Substitutions in a helical minibinder against bacterial molybdopterin adenylyltransferase

The target was a bacterial molybdopterin adenylyltransferase, or possibly one domain of it, and the starting design was an 84-residue minibinder.

Target sequence: MKAAVLTVSDSCAAGSRVDESGPAIVKRLTDAGWTIEETTIVPDEQVEIAGILEQWSMERHVNAIITTGGTGFSPRDVTPEATLSVVDRRAPGISEAIRLYGLNKGVPTACLSRAEAGLRATTLIVNLPGSLKAVQDGMDVLIPLLPHALEMIAGKGH

Starting design: MTLEEAFDELAEELEEIFEEHPDEPEEEFMEKLNERSKKFLEFLRRSSPSSEEERRERKKYFRRLVRAYTGVRRKYRRRKRRRR

The two are predicted to dock like this:
């Protein structure tokens, strides 16, 4: 199973901050047996985010894309909008489960995430918030779900 | 101005960005590409869609924007590798 990881951060893209969240996602995925096709960092620009998502799904044919950052309430936070513009179908239950997990762990601000999830052709795209803690919580939920989700995308289970 | 006319203008201007300064640094190229693309996004969003057909049409043109953008960026990176 192939994955790709996108960090969305103006400061990381400019080089003024070191990305810790992208590598944490990579580690969780590789520890679970995934192959990482590509990682990159982009600024909070909607077309640039969407361009990477489209390329990785339609040209590289990765099974899953995990994004981190750009899911809050800032005017610059546009990752959910970029994701929704790319996907063919929404998968809102994934994002809801991640928010609920954070709430159940005593993180009340988990509900402030505007993260989305959806499908572009055979690729599952999932947004995570930008903080390292939120990434680890999101991956706790996502790692067990991914194998079954990909079986469903491949047509097994209907 | 129609969506098709606005998109044709965008596509022409993205190609001009690729052609005008072949040796410019990628950061400057990407800034121009992002700035022009943002203007087209603003055009797409100038009013709320009033029907499902309008909503579908805007998504269609957003996807066309993304393809044009990534195509021009790919040409730039390929040209840059050849010049190394």
């Amino acid at each position: 199973m192939k994955a790709a990881v996108l960090t969305v951060s103006d400061s990381c893209a400019a080089g003024s901050r070191v990305d810790e969240s992208g590598p944490a996602i990579v580690k969780r995925l590789t520890d679970a047996g995934w192959t990482i096709e590509e990682t990159t960092i982009v600024p909070d620009e909607q077309v640039e985010i969407a361009g990477i998502l489209e390329q990785w799904s339609m040209e590289r044919h990765v099974n899953a894309i995990i994004t981190t950052g750009g899911t809050g309430f800032s005017p610059r936070d546009v990752t959910p909008e970029a994701t929704l513009s790319v996907v063919d179908r929404r998968a809102p239950g994934i994002s809801e489960a991640i928010r609920l997990y954070g709430l159940n762990k005593g993180v009340p601000t988990a509900c402030l995430s505007r993260a989305e999830a959806g499908l572009r052709a055979t690729t599952l795209i999932v947004n995570l918030p930008g903080s390292l803690k939120a990434v680890q919580d999101g991956m706790d939920v996502l790692i067990p779900l991914l194998p079954h989700a990909l079986e469903m995308i491949a047509g097994k289970g209907h | 101005m129609t969506l098709e006319e606005a998109f044709d203008e965008l596509a022409e201007e993205l190609e001009e960005i690729f052609e005008e300064h072949p040796d410019e640094p990628e950061e400057e190229f990407m800034e121009k590409l992002n700035e022009r693309s943002k203007k087209f996004l603003e055009f797409l969003r100038r009013s709320s869609p009033s029907s499902e057909e309008e909503r579908r049409e805007r998504k269609k043109y957003f996807r066309r924007l993304v393809r044009a953008y990534t195509g021009v960026r790919r040409k730039y990176r390929r040209r840059k590798r050849r010049r190394r």

Nothing was measured in a lab: the structures were predicted, and each effect was judged from the computed interface.

The binder lay with its second and third helices against a largely helical surface of the target. From helix 2, N34 and R45 hydrogen-bonded to target E48 and Q46, K38 formed a salt bridge with target E45, and L41 rested against target Q46 and V47. From helix 3, F62, L65, V66, Y69 and T70 covered target Q46, V47, E48, A50, G51 and S85 between them. Binder K59 and R63 reached the target backbone around L84 to V87, and binder R74 paired with target E59.

Each mutant was made from the baseline, the best design up to that point, and compared with it. All substitutions were in the binder.

1. R74Q replaced the helix 3 arginine that formed a salt bridge with target E59. The mutant scored level with the baseline and was not kept. Glutamine only grazed target Q55 and E59, which suggested that the charge pair had contributed little, as is common for salt bridges exposed to water.

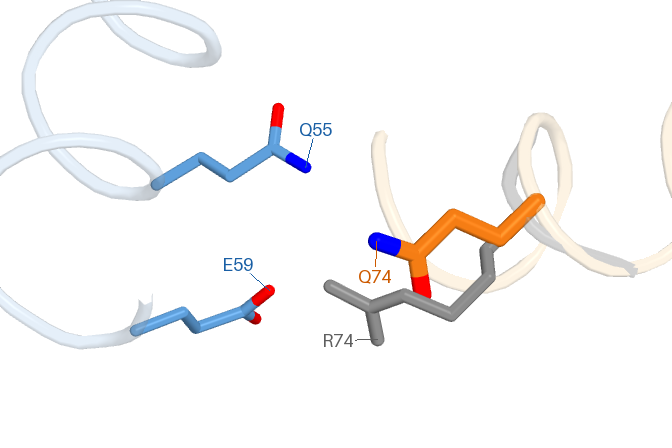
R74Q beside target Q55 and E59, with the old side chain in gray, the new one in orange and target residues in blue. Only one of the repeated predictions is pictured each time, with dashes for its possible hydrogen bonds; the text follows the consensus of the predictions, so the two can differ.

2. S37L put a leucine on helix 2, where a small serine had just brushed target V47. This was predicted to weaken binding, so serine stayed. The mutant could not be placed reliably on the target, leaving the cause uncertain, but there may have been too little room for leucine.

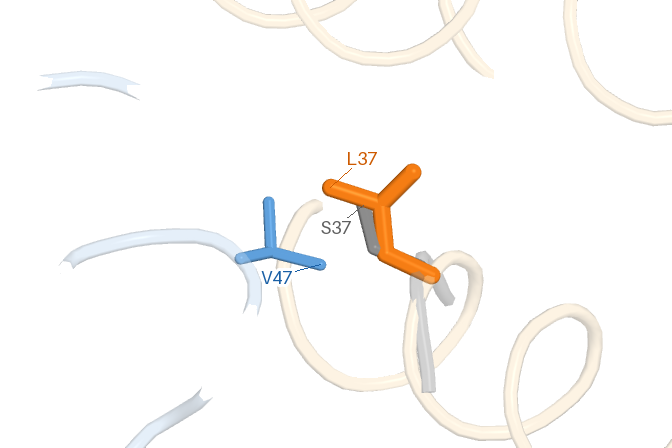
S37L with target V47.

3. R67I removed a helix 3 arginine that sat near another positive charge, target R120. Predicted binding was essentially unchanged, and the baseline stood. The mutant's placement was uncertain, but removing the possible repulsion with an isoleucine brought no evident benefit.

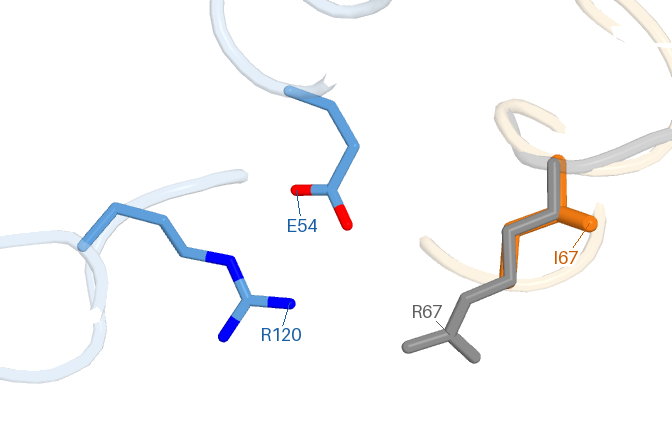
R67I with target E54 and R120.

4. L41R, K59Q and F62H came together. On helix 2, L41 had lain against target Q46 and V47. On helix 3, K59 had hydrogen-bonded to the backbone of target L84 and V87 and touched S85, while F62 had covered target Q46, A50 and S85. The mutant was expected to be a weaker binder and was dropped. No dependable bound arrangement emerged. Making two hydrophobic contact residues polar was a plausible cause, though none of the three substitutions could be blamed individually.

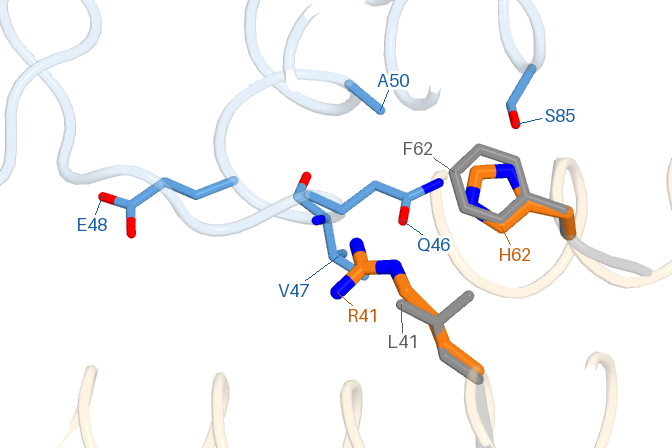
F62H and L41R, laid onto the earlier design's pose, with target Q46, V47, E48, A50 and S85.

5. Y69F took the hydroxyl off a helix 3 ring that leaned on target V47 and E48. The modelled interaction got stronger, and this mutant became the baseline. Phenylalanine kept the same partners. Elsewhere, binder N34 settled against target E45 and E48, binder T70 eased away from target G51, and binder R67 was no longer near target R120. The ring apparently supplied the useful contact, while the hydroxyl may have been costly to bury.

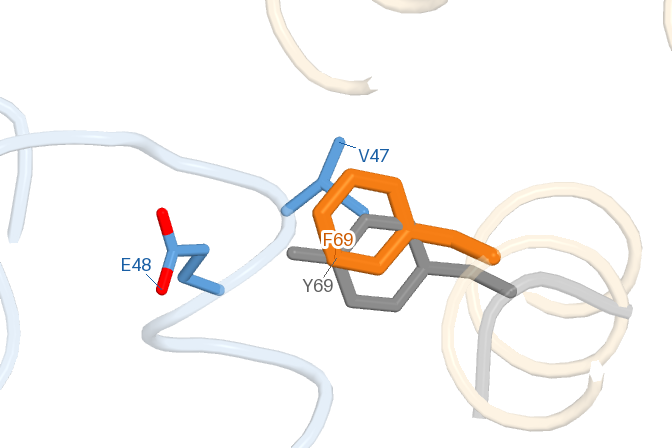
Y69F with target V47 and E48.

6. N34G, F62P and R74Y changed both contact helices. N34 had touched target E45 and hydrogen-bonded to E48, F62 had covered target Q46, A50 and S85, and R74 had paired with target E59. The mutant scored far below the baseline and was discarded. Its position on the target was unresolved. Glycine and proline both tend to destabilize helices, and both removed contacting side chains here, but the separate effects were unknown.

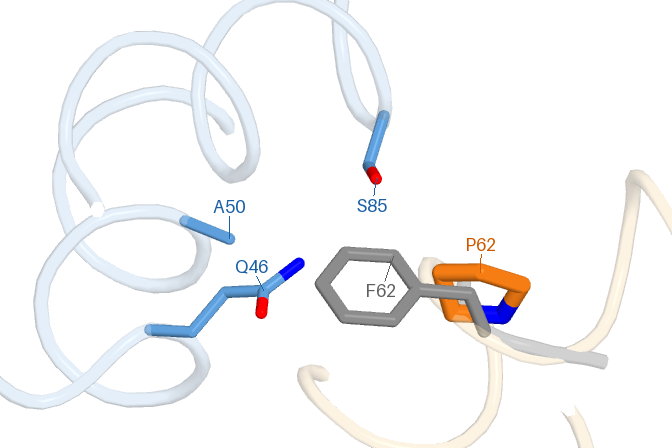
F62P, laid onto the earlier design's pose, with target Q46, A50 and S85.

7. R74T put a short polar residue in place of the arginine paired with target E59. No change in affinity was expected, and arginine was retained. Threonine made no lasting contact with the target, so, as with glutamine, the salt bridge appeared dispensable.

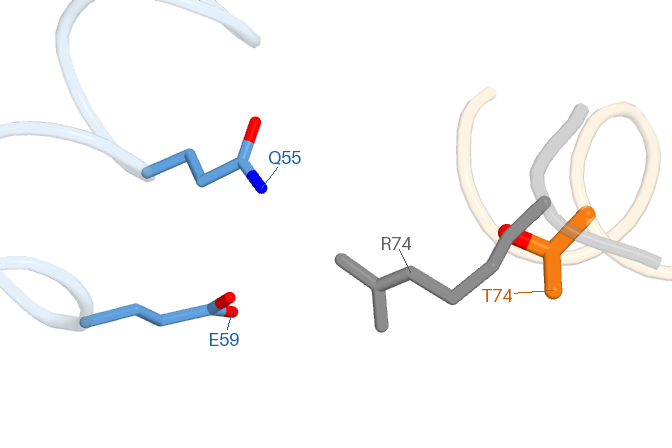
R74T with target Q55 and E59.

8. S37A, T70I and R73K altered three residues that made only glancing contact: S37 on helix 2 with target V47, and, on helix 3, T70 with target G51 and R73 with target E48 and I52. The combination was predicted to strengthen binding greatly, and all three were carried forward. A37 now nestled against target V47, I70 spread across target G51, E54 and Q55, and K73 stayed as marginal as the arginine. Binder V66 gained contact with target E54, binder N34 lost its packing against target E48 but kept the hydrogen bond, and binder R67 was again near target R120. Closer nonpolar packing at 37 and 70 was a reasonable explanation, although neither substitution was tested alone.

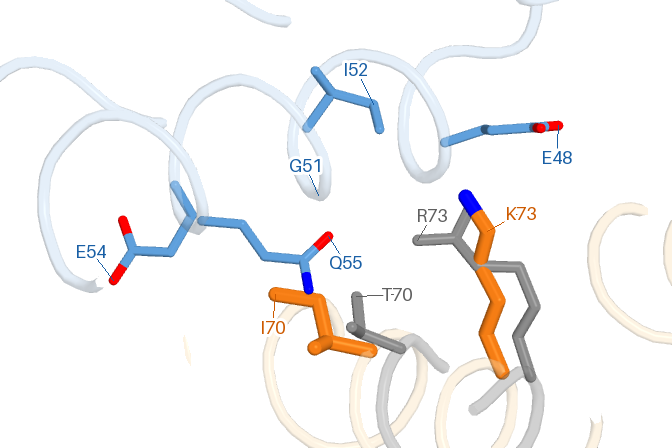
T70I and R73K with target E48, G51, I52, E54 and Q55.

9. R45M exchanged the helix 2 arginine that hydrogen-bonded to target Q46 for a long, uncharged side chain. The modelled interaction became much weaker, and the mutant was set aside. Methionine found no stable partner on the target. It cannot donate a side-chain hydrogen bond, so arginine's polar tip, and perhaps its charge, seemed important here.

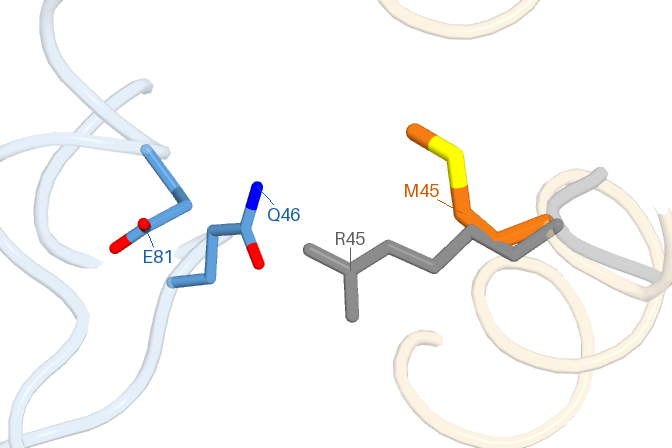
R45M with target Q46 and E81.

10. N34D turned an amide into a carboxylate on helix 2, where asparagine had touched target E45 and hydrogen-bonded to E48. It was expected to reduce affinity and was not adopted. Aspartate lay against both glutamates without the hydrogen bond. Its shape was nearly the same, so the likely cost lay in trading a hydrogen-bond donor for a negative charge beside target E48.

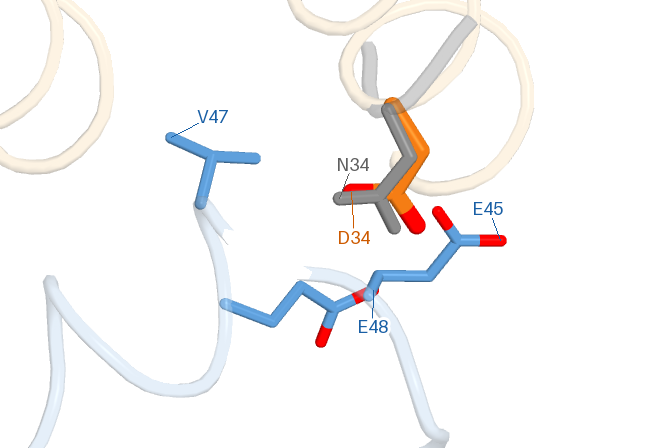
N34D with target E45, V47 and E48.

11. R45L, R67L and R74Q replaced three arginines, which had respectively hydrogen-bonded to target Q46, sat near target R120 and paired with target E59. The mutant was expected to be a far weaker binder, so the baseline remained. Neither leucine held a contact, and Q74 only skimmed target Q55 and E59. Binder K73 gained a salt bridge with target E48, but binder K38 lost its bridge to target E45, K59 its bond to the backbone of target L84, and I70 its contact with target Q55. Given the results for R45M and R74Q alone, losing R45 was the leading suspect, though this mutant did not isolate it.

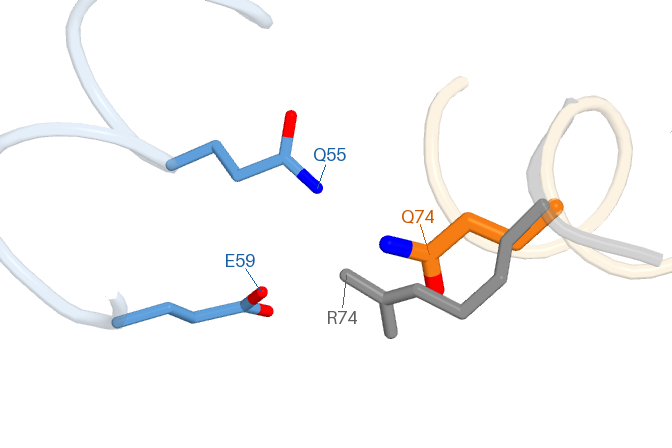
R74Q with target Q55 and E59.

12. R67Y placed an aromatic residue on helix 3, where arginine had been near target R120. This was expected to enhance affinity, and the mutant became the baseline. Tyrosine lay against target E54 and hydrogen-bonded to it. Because isoleucine had also removed the charge without benefit, albeit in an earlier design, the new contact was a likelier explanation than relief of repulsion alone.

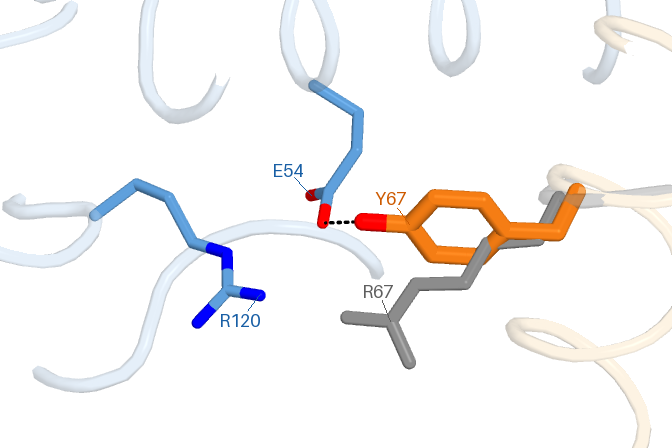
R67Y with target E54 and R120.

13. G71H added a side chain at a helix 3 position that had no consistent contact with the target. The modelled interaction stayed about the same, and glycine was kept. Histidine did not engage the target either, so this position seemed to lie outside the interface.

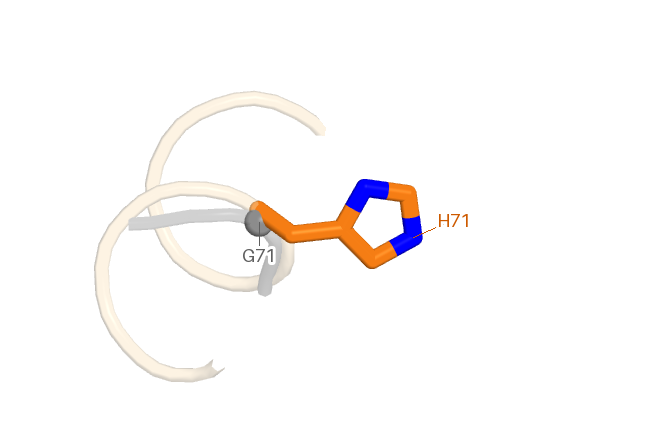
G71H, with no target residue near enough to be drawn.

14. Y67L replaced the tyrosine that touched and hydrogen-bonded to target E54. The mutant scored below the baseline, and tyrosine stayed. Leucine scarcely reached the glutamate. Hydrophobicity alone was apparently insufficient, although the roles of the ring and its hydroxyl were not separated.

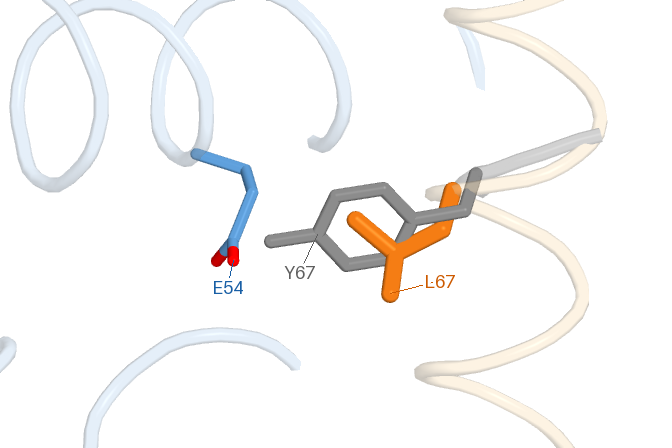
Y67L with target E54.

15. N34F put a large ring in place of the helix 2 asparagine that touched target E45 and hydrogen-bonded to E48. Binding was predicted to weaken sharply, and the substitution was rejected. Phenylalanine contacted target P43, E45, V47 and E48, but the hydrogen bond was gone, and binder M30 lost its contact with target E48. Wider contact probably could not repay covering acidic groups with a nonpolar ring. As with aspartate, the site appeared to favor a neutral hydrogen-bond donor.

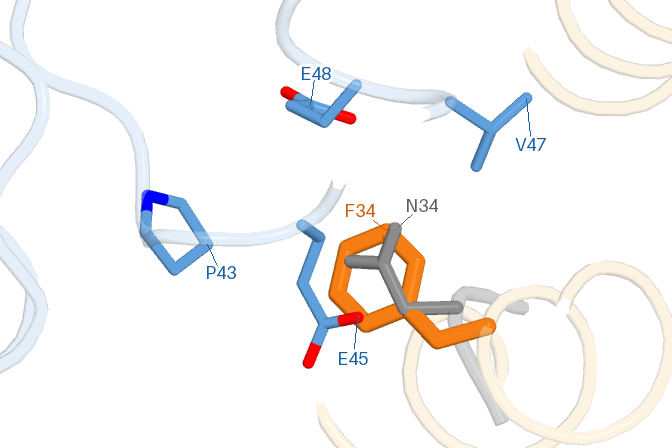
N34F with target P43, E45, V47 and E48.

16. F69Y restored the hydroxyl to the helix 3 ring lying against target V47 and E48. The mutant scored well below the baseline, so phenylalanine remained. Tyrosine touched the same residues, while binder M30 lost contact with target E48. The direction agreed with Y69F, again suggesting a poorly accommodated hydroxyl, but the contacts did not clearly explain why the effect was larger in this background.

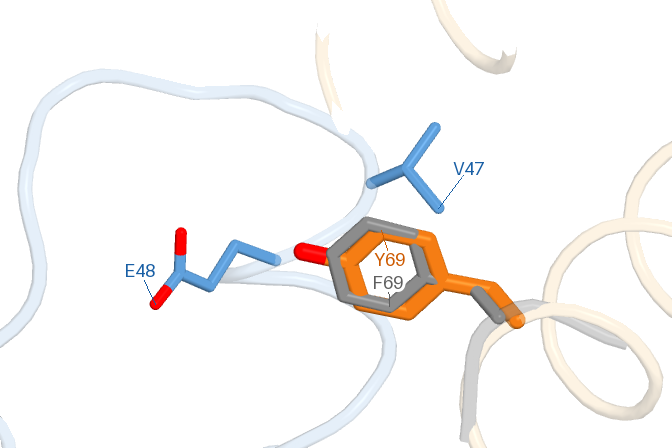
F69Y with target V47 and E48.

The best design overall was mutant 12, which carried S37A, R67Y, Y69F, T70I and R73K. It had a confidently modelled interface and was expected to be a far stronger binder than the starting design.

Final design: MTLEEAFDELAEELEEIFEEHPDEPEEEFMEKLNERAKKFLEFLRRSSPSSEEERRERKKYFRRLVYAFIGVKRKYRRRKRRRR

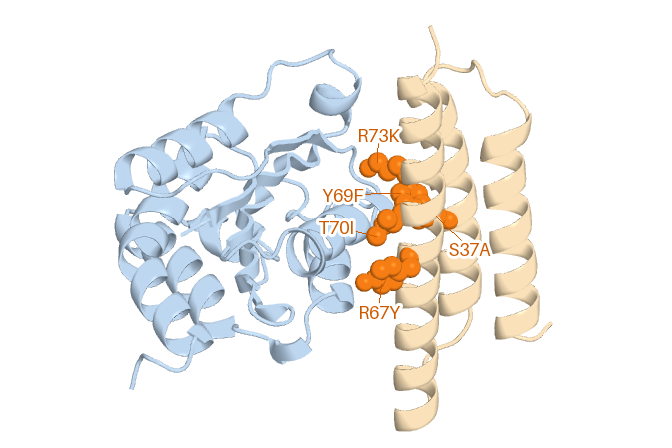
The whole final complex, with the target in pale blue, the binder in pale orange and the side chains that differ from the start as orange spheres.

Overall, the predictions favored a close-fitting nonpolar face against the target helix around V47, A50 and G51. Binder L41, F62, L65, V66 and F69 supplied much of it, though only position 69 among these was tested alone, and there phenylalanine was preferred to tyrosine. A small alanine at 37 and an isoleucine at 70 belonged to a strongly favorable combination, whereas leucine at 37 was disfavored.

Around that face, the predictions favored specific hydrogen-bond donors on the binder: asparagine at 34 for target E48, arginine at 45 for target Q46, and tyrosine at 67 for target E54. Binder K38 kept its salt bridge with target E45, and K59 and R63 bonded to the target backbone at V87 and V86, but their individual worth was untested. Binder positions 71 and 74 tolerated the single substitutions tried. The changes to avoid, by these predictions, were an acid or a bulky ring at 34, nonpolar replacements at 45 and leucine in place of Y67. On the weaker evidence of combined mutants, polar residues at 41 and 62, and glycine at 34 or proline at 62, were also disfavored.